Minibinder design against a gammaproteobacterial transmembrane protein

The target is a transmembrane protein from Gammaproteobacteria, possibly represented here by a single domain.

Target sequence: MIFCSRLVRLTGFLAAVLFGSSSLGYAADVTYQIKASYIFNMLQFVEFPPRHGADAGQLNVCILGEDRFGAALDEIDGAELAQGRVKVSRLGHYSDATDLSPCKVLYVVDSEHSVVETVLSAIDASGTLTMGESSSFVGSGGLIEFFIQDDQIRFRINGKLINTTDFKVAAQLIELGVVIK

The site is mainly helical. It has a nonpolar stretch around Val30, Ile34, Phe40 and Ile76, polar and acidic groups such as Asp29, Gln33 and Glu75, a loop bearing Tyr26, and a strand bearing Gln152 and Ile153.

The starting design was a 74-residue minibinder: SAVEQLIPIFEAYRKGTNLDEPTEKSKKRFRLYLRMVTKNNKALSKRFLERVLEIVKDDPDLYEIAKEFLEELQ

In silico complex, binder last:
């Protein structure tokens, strides 16, 4: 009896193997480098309707939330593209004072679900190209939702909304994403 | 890997802008593309530019542009 209980205790000590959690996700700077590439493609492959009046020739790109793109977006601020001169606006966190009306492109940094829903109900979804990285961004009425699949950054496209916008997204960009009907 | 995600994005850009038949305007935009995309992570940017050099090797002007960016990363 004593010999058997001694063996059980020894085997019990060998069963405690600690494996550290291995996160295979990208660092934040890598993630936003990939997303910056997508934003530049959006600016090239999205056809906005002609603008008139004081906003003629301007393409306002708004970042809502904490800016994680950093200097990458500074490179395109003021650049002349085929559709107009880029203006990057960093709006900070959403508040009652936030004015979204100038935005042709709106990138919503990861936010609480209630904030995302409030922002998307305050914009004209037919006239604003919305991108987000929050879970259910497309489900809340956004156009493009970034997500991670198989350690890759991918995006969903709102298939209900894409056919009702006054801007057009080129097939080359649609082919990179997943259309949600 | 992260570089493997950047390559299809660049290929979509290249096709959609007819970069294989470059103009002075499209070369200027290509510089802007590279400047924007290579601003954050230096190691990823180096690997991305090395792949871009392989992709554009048959266009001397695009090759020289990408080479300039790679040399700047030193």
């Amino acid at each position: 009896m004593i010999f058997c209980s001694r063996l059980v205790r020894l085997t019990g000590f060998l069963a405690a193997v600690l494996f550290g959690s291995s996160s295979l996700g990208y660092a934040a700077d890598v993630t936003y480098q990939i997303k910056a590439s997508y934003i530049f493609n959006m600016l090239q492959f999205v056809e906005f309707p002609p603008r008139h009046g004081a906003d003629a020739g301007q393409l306002n790109v708004c970042i809502l939330g904490e800016d994680r793109f950093g200097a990458a977006l500074d490179e395109i601020d003021g650049a002349e593209l085929a559709q107009g001169r880029v203006k990057v606006s960093r709006l900070g966190h959403y508040s009652d004072a936030t004015d979204l009306s100038p935005c042709k492109v709106l990138y919503v940094v990861d936010s609480e679900h209630s904030v995302v829903e409030t922002v998307l109900s305050a914009i004209d979804a037919s006239g604003t190209l919305t991108m987000g990285e929050s879970s259910s961004f497309v489900g809340s009425g956004g156009l493009i939702e970034f997500f991670i699949q198989d350690d890759q950054i991918r995006f969903r496209i709102n298939g209900k909304l894409i056919n009702t916008t006054d801007f057009k997204v080129a097939a080359q960009l649609i082919e990179l994403g997943v259309v949600i009907k | 890997s992260a570089v493997e995600q950047l390559i299809p994005i660049f290929e979509a850009y290249r096709k959609g802008t007819n970069l294989d038949e470059p103009t002075e305007k499209s070369k200027k935009r290509f510089r802007l593309y590279l400047r924007m995309v290579t601003k954050n992570n230096k190691a990823l940017s180096k690997r991305f530019l090395e792949r871009v050099l392989e992709i554009v090797k048959d266009d001397p002007d695009l090759y020289e542009i990408a080479k300039e960016f790679l040399e700047e990363l030193q």

Every structure and outcome below was computed, and none comes from a binding measurement. Swaps always refer to the binder, and each variant was compared with the baseline, the best design up to that point.

1. Val37Leu, in helix 2, left predicted affinity about the same and was not kept. Both residues lay against target Ser37 and hydrogen-bonded through the backbone to target Gln33. The longer leucine also packed against Gln33, to no evident benefit.

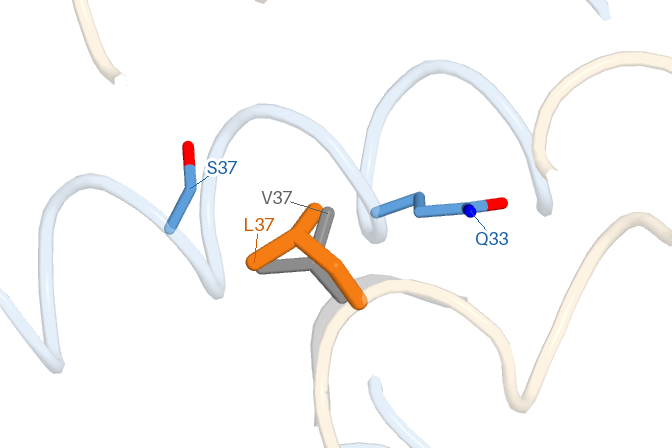
Val37Leu beside target Gln33 and Ser37, with the old side chain gray, the new one orange and target residues blue. Each close-up shows one of several predicted models, with close polar atoms joined by dashes; the description keeps to bonds found in a majority of the models.

2. Asn40Gly, in the loop after helix 2, ranked better and became the baseline. Asparagine had rested on target Gln33, which glycine only grazed. Elsewhere, binder Leu32 reached target Ala79 and binder Tyr33 hydrogen-bonded to target Ser37, while helix 1 lost hydrogen bonds to target Tyr26. Removing the side chain may have let helix 2 settle differently, though the contacts give no clear explanation.

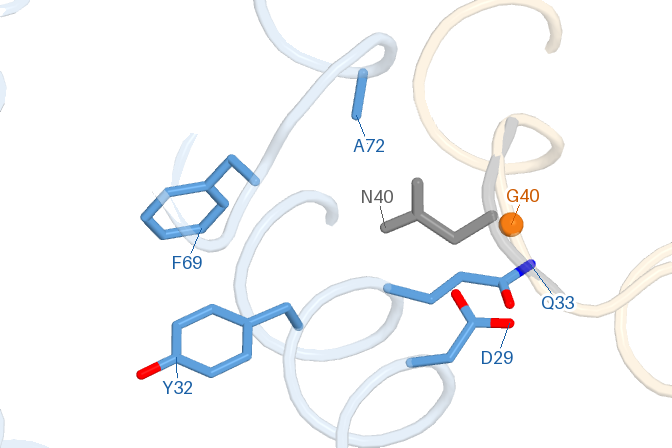
Asn40Gly with target Asp29, Tyr32 and Gln33.

3. Gly40Gln made no appreciable difference in silico, so glycine stayed. Glutamine reached from the loop to target Asp29, Tyr32 and Gln33 and hydrogen-bonded to the backbone of target Phe69. The position could thus hold a long side chain, but the added contacts brought no net gain.

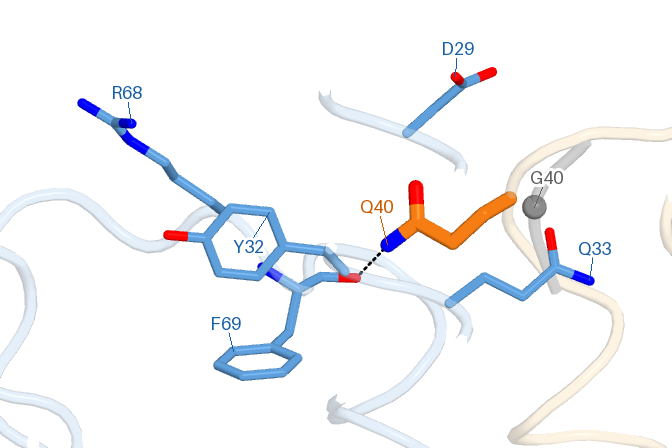
Gly40Gln with target Asp29, Tyr32, Gln33 and Phe69.

4. Gln5Asn, in helix 1, was predicted to boost binding and was carried forward. Both amides packed against target Ile34 and Gln152 and hydrogen-bonded to the backbone of target Ile153. Binder Tyr13 gained a backbone hydrogen bond to target Asn41. The shorter side chain may have made the same contacts with less freedom of movement to give up.

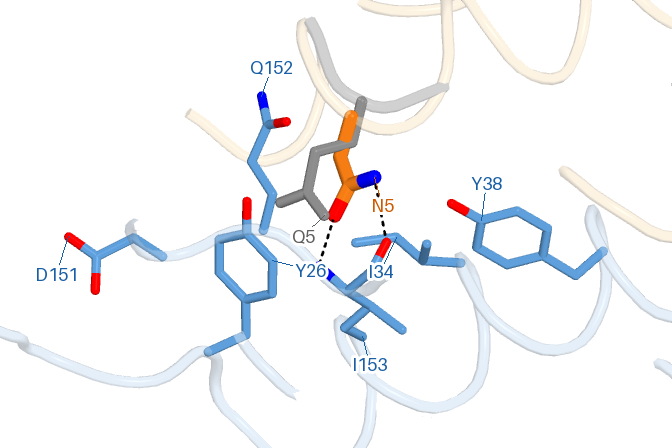
Gln5Asn with target Ile34, Gln152 and Ile153.

5. Ser1Arg at the N-terminus, Ile9Thr in helix 1 and Leu44Phe in helix 3 together ranked far worse and were dropped. Arginine lost serine's backbone hydrogen bond to target Tyr26. The smaller, more polar threonine gave up isoleucine's packing on target Ser37 and Tyr38, though its backbone bonded to target Asn41. Phenylalanine added target Ile34 to leucine's contacts. Lost packing at position 9 is a plausible cause, but it was not isolated.

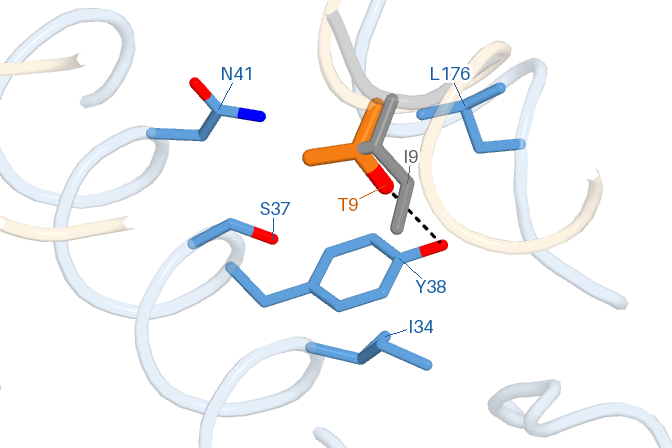
Ile9Thr with target Ser37, Tyr38 and Asn41.

6. Pro8Trp in helix 1, Asn41His in the loop and Ser45His in helix 3 underperformed in silico and were not retained. Tryptophan covered target Tyr38, Arg154 and Leu176, where proline had made little contact, and histidine preserved serine's hydrogen bond to target Gln33. Binder His41 packed on target Tyr26 and Val30 but lacked asparagine's hydrogen bonds to target Asp29 and Gln33. That loss may have outweighed the added surface.

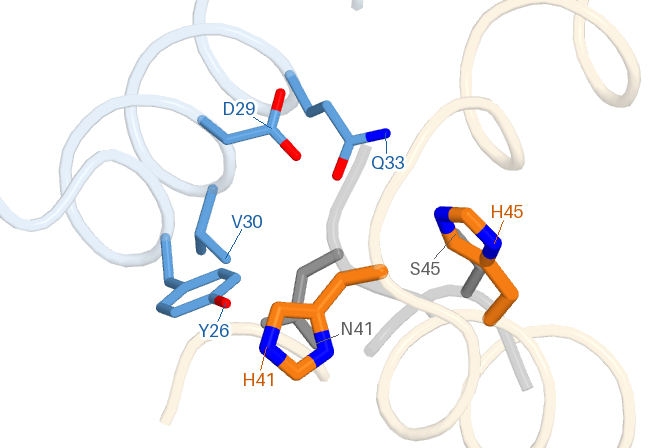
Asn41His and Ser45His with target Tyr26, Asp29, Val30 and Gln33.

7. With Leu32Glu and Tyr33Arg in helix 2 and Asn41Leu in the loop, predicted affinity was much lower, and the baseline stood. No reliable pose emerged, so only the old contacts offer clues. The helix swaps put charges where both residues had covered the nonpolar ring of target Phe40, and a leucine side chain could not replace asparagine's hydrogen bond to target Asp29. Any of these could have contributed.

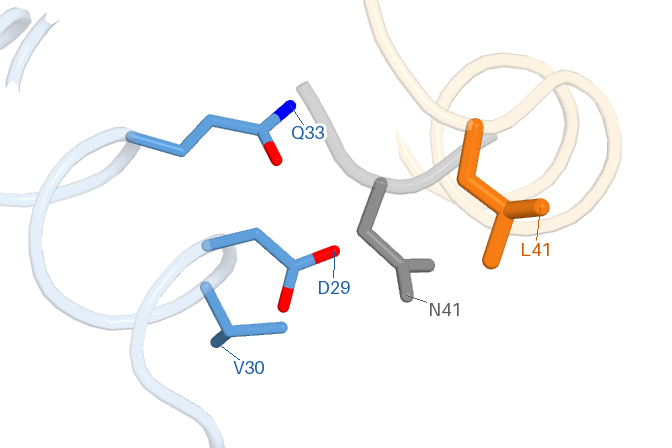
Asn41Leu laid onto the earlier design's pose, with target Asp29, Val30 and Gln33.

8. Tyr33Leu and Val37Tyr in helix 2, with Gly40His in the loop, ranked much worse and were discarded. The model could not place this variant with confidence. Leucine removed the ring that had met target Phe40 and the hydroxyl available to target Ser37. The bulky tyrosine at position 37 may have crowded that same serine, and histidine's effect remained unknown.

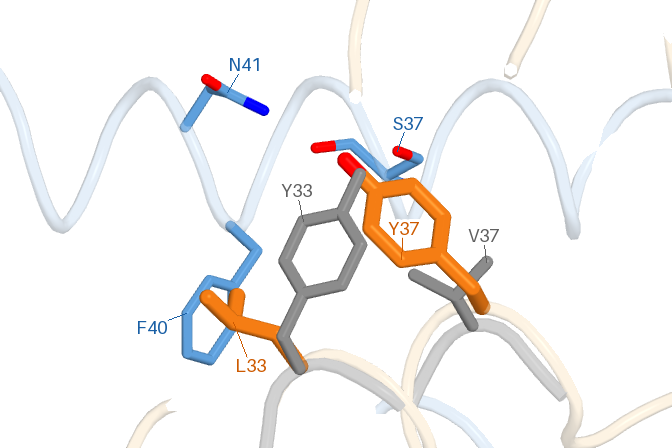
Tyr33Leu and Val37Tyr laid onto the earlier design's pose, with target Ser37, Phe40 and Asn41.

9. Met36Ile, in helix 2, ranked level with the baseline and was not adopted here. The shorter, branched isoleucine kept methionine's contacts with target Ala36, Phe40 and Ile76 but no longer reached target Ala72. This nonpolar patch appeared to accept either hydrophobic side chain.

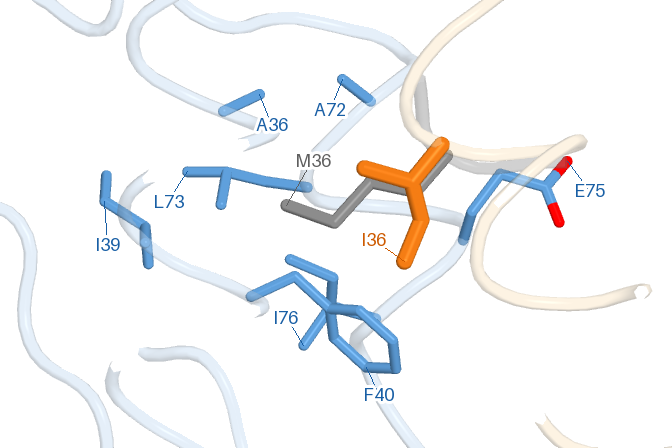
Met36Ile with target Ala36, Phe40, Ala72 and Ile76.

10. Tyr13Phe in helix 1, Met36Ile in helix 2 and Leu44Val in helix 3 together outperformed the baseline in silico and replaced it. Phenylalanine only brushed the target, whereas tyrosine had packed on target Phe40 and Gln44. Isoleucine sat as in variant 9, and valine kept leucine's contacts with target Val30 and Gln33. Binder Lys15 gained a salt bridge to target Glu175, and binder Asn5 a hydrogen bond to target Tyr26. Since Met36Ile alone had been neutral, the gain probably involved the other swaps or the combination.

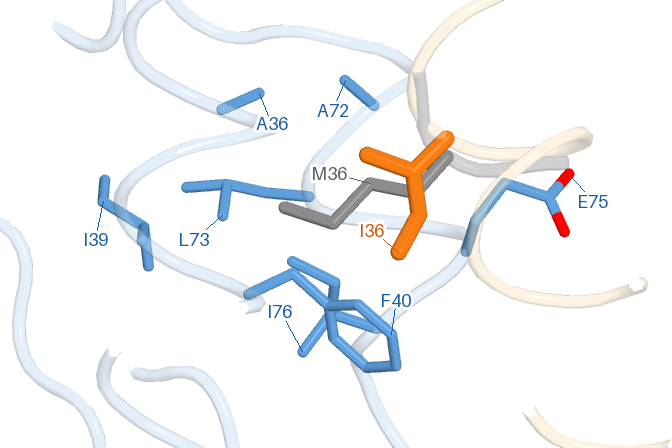
Met36Ile, one of this variant's swaps, with target Ala36, Phe40 and Ile76.

11. Ala2Ile, at the start of helix 1, was predicted to diminish binding and was rejected. Alanine had packed on target Tyr26, while isoleucine met target Val30 and Ile34 instead. Binder Ser1 and Asn5 lost their hydrogen bonds to Tyr26, and binder Asn41 lost its bond to target Asp29. The extra bulk seems to have displaced these polar contacts.

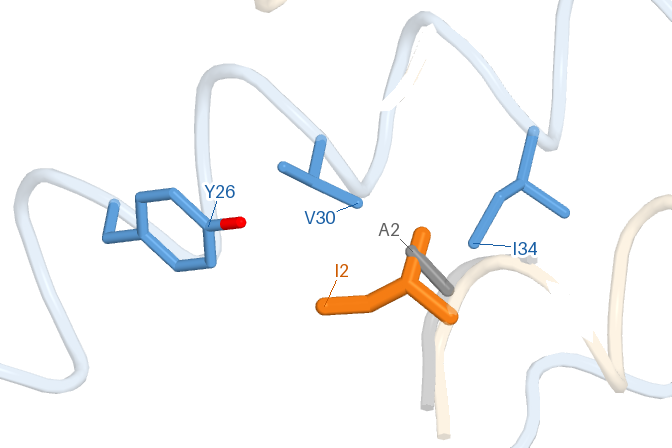
Ala2Ile with target Tyr26, Val30 and Ile34.

12. Glu4His and Asn5Met in helix 1, with Val44Leu in helix 3, underperformed by a wide margin in silico, leaving the baseline unchanged. Histidine packed more fully on target Gln152, and leucine matched valine's contacts. Methionine occupied asparagine's place but made no hydrogen bond to target Tyr26 or the Ile153 backbone. Leaving those groups without their partner was a plausible cost, though the swaps were not separated.

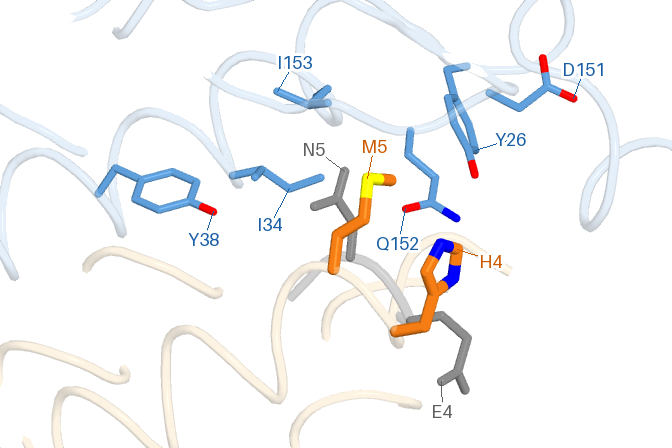
Asn5Met and Glu4His with target Tyr26, Ile34, Gln152 and Ile153.

13. For Arg35Lys and Lys39Asn in helix 2, with Gly40Thr in the loop, predicted affinity fell sharply, and none was kept. Lysine at position 35 preserved the salt bridge to target Glu75, and threonine added packing on target Asp29 and Gln33. The short, neutral Asn39 lost its predecessor's salt bridge to Glu75 and most of its contact with target Ala71 and Ala72. This suggests, without proving, that position 39 needed length and positive charge.

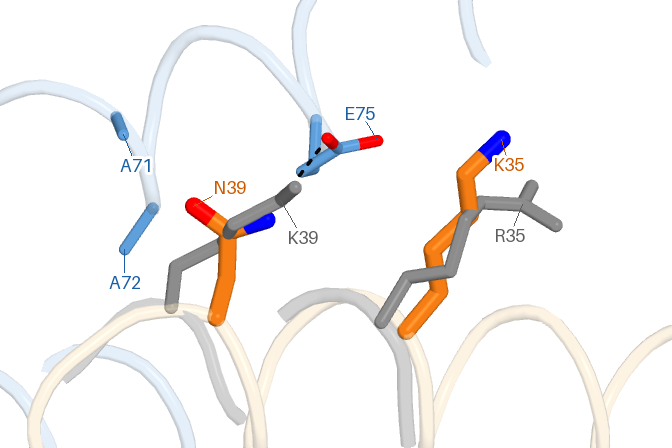
Lys39Asn and Arg35Lys with target Ala71, Ala72 and Glu75.

14. Ala2Pro and Asn5Gln in helix 1, with Gly40Asn in the loop, ranked far worse and were set aside. Proline kept alanine's contact with target Tyr26 and added target Val30. Glutamine added a hydrogen bond to the backbone of target Asp151, and asparagine rested on target Gln33 again. These contacts do not explain the drop, but the variant did reverse the gains of variants 2 and 4.

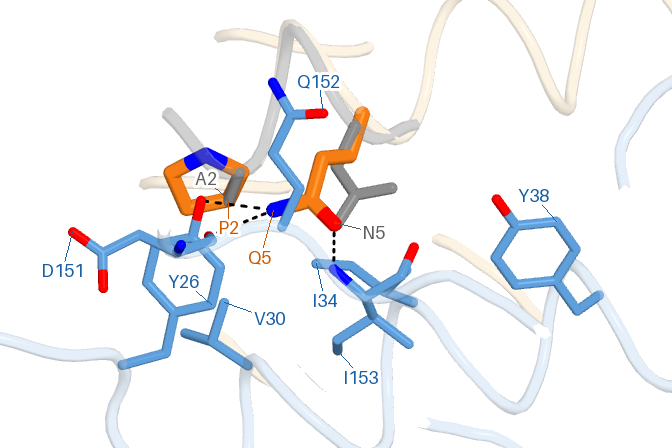
Asn5Gln and Ala2Pro with target Tyr26, Val30, Asp151 and Ile153.

15. Ala2Val gave a lower predicted affinity, so alanine remained in helix 1. Like isoleucine, valine traded target Tyr26 for Val30 and Ile34, and the same hydrogen bonds to target Tyr26 and Asp29 disappeared. Even a small branched side chain was apparently too bulky here.

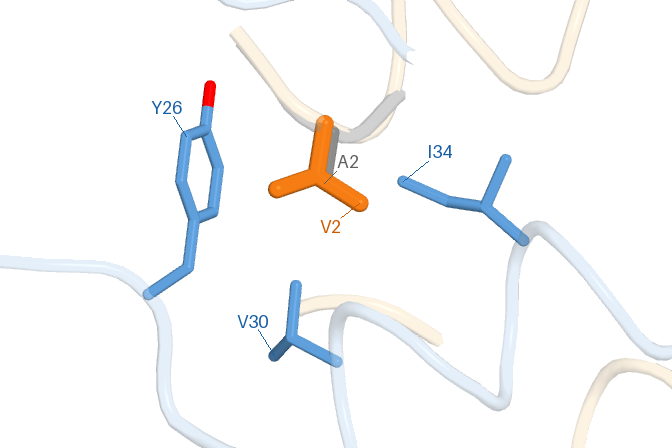
Ala2Val with target Tyr26, Val30 and Ile34.

16. Ala12Asn, in helix 1, left the ranking essentially unchanged and was not kept. Alanine had made only glancing contact. Asparagine hydrogen-bonded to target Asn41 and the Gln172 backbone and packed on target Gln172 and Leu176. The cost of stripping water from the amide may have offset those bonds.

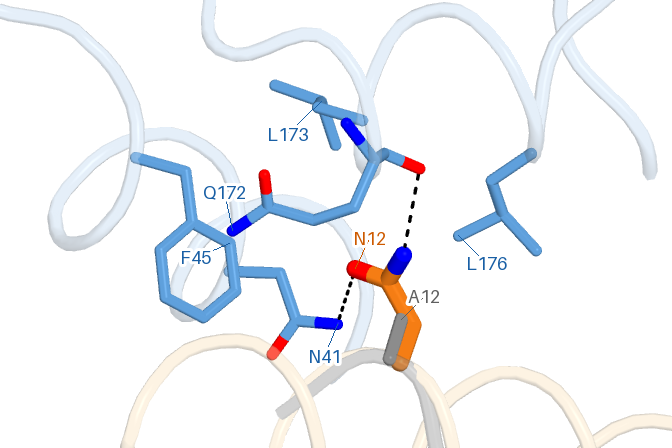
Ala12Asn with target Asn41, Gln172 and Leu176.

The best design was variant 10, carrying Gln5Asn, Tyr13Phe, Met36Ile, Asn40Gly and Leu44Val. It ranked far better than the start, with a confidently predicted interface.

Final sequence: SAVENLIPIFEAFRKGTNLDEPTEKSKKRFRLYLRIVTKGNKAVSKRFLERVLEIVKDDPDLYEIAKEFLEELQ

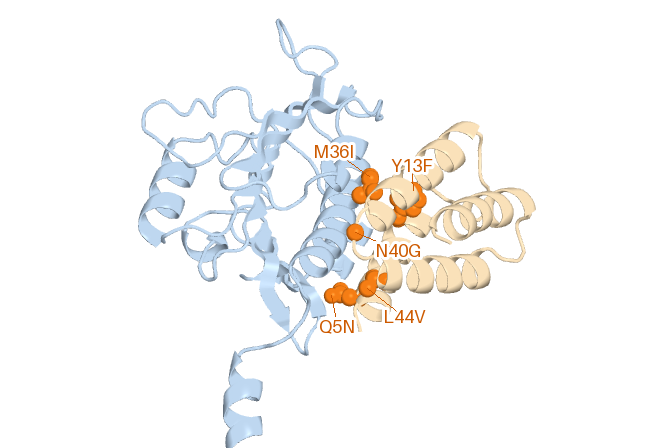
The final complex, with the target pale blue, the binder pale orange and side chains that differ from the start as orange spheres.

For this target, the predictions favor a small alanine at binder position 2 against target Tyr26, and a short amide at position 5 that bonds to the target's Ile153 backbone. At position 40 they favor glycine or glutamine over asparagine. Methionine and isoleucine serve equally at position 36, over target Ala36, Phe40 and Ile76.

Evidence from grouped swaps is less certain. It favors keeping binder Ile9 against target Tyr38, Leu32 and Tyr33 over target Phe40, long cations at positions 35 and 39 beside target Glu75, and binder Asn41 bonded to target Asp29 and Gln33. Binder Phe13 and Val44 are best retained together with Ile36.

The predictions argue against branched side chains at position 2 and, more tentatively, against charges over target Phe40 or nonpolar replacements for the hydrogen-bonding asparagines. Extra contacts alone, as at positions 12, 37 and 40, did not raise predicted affinity.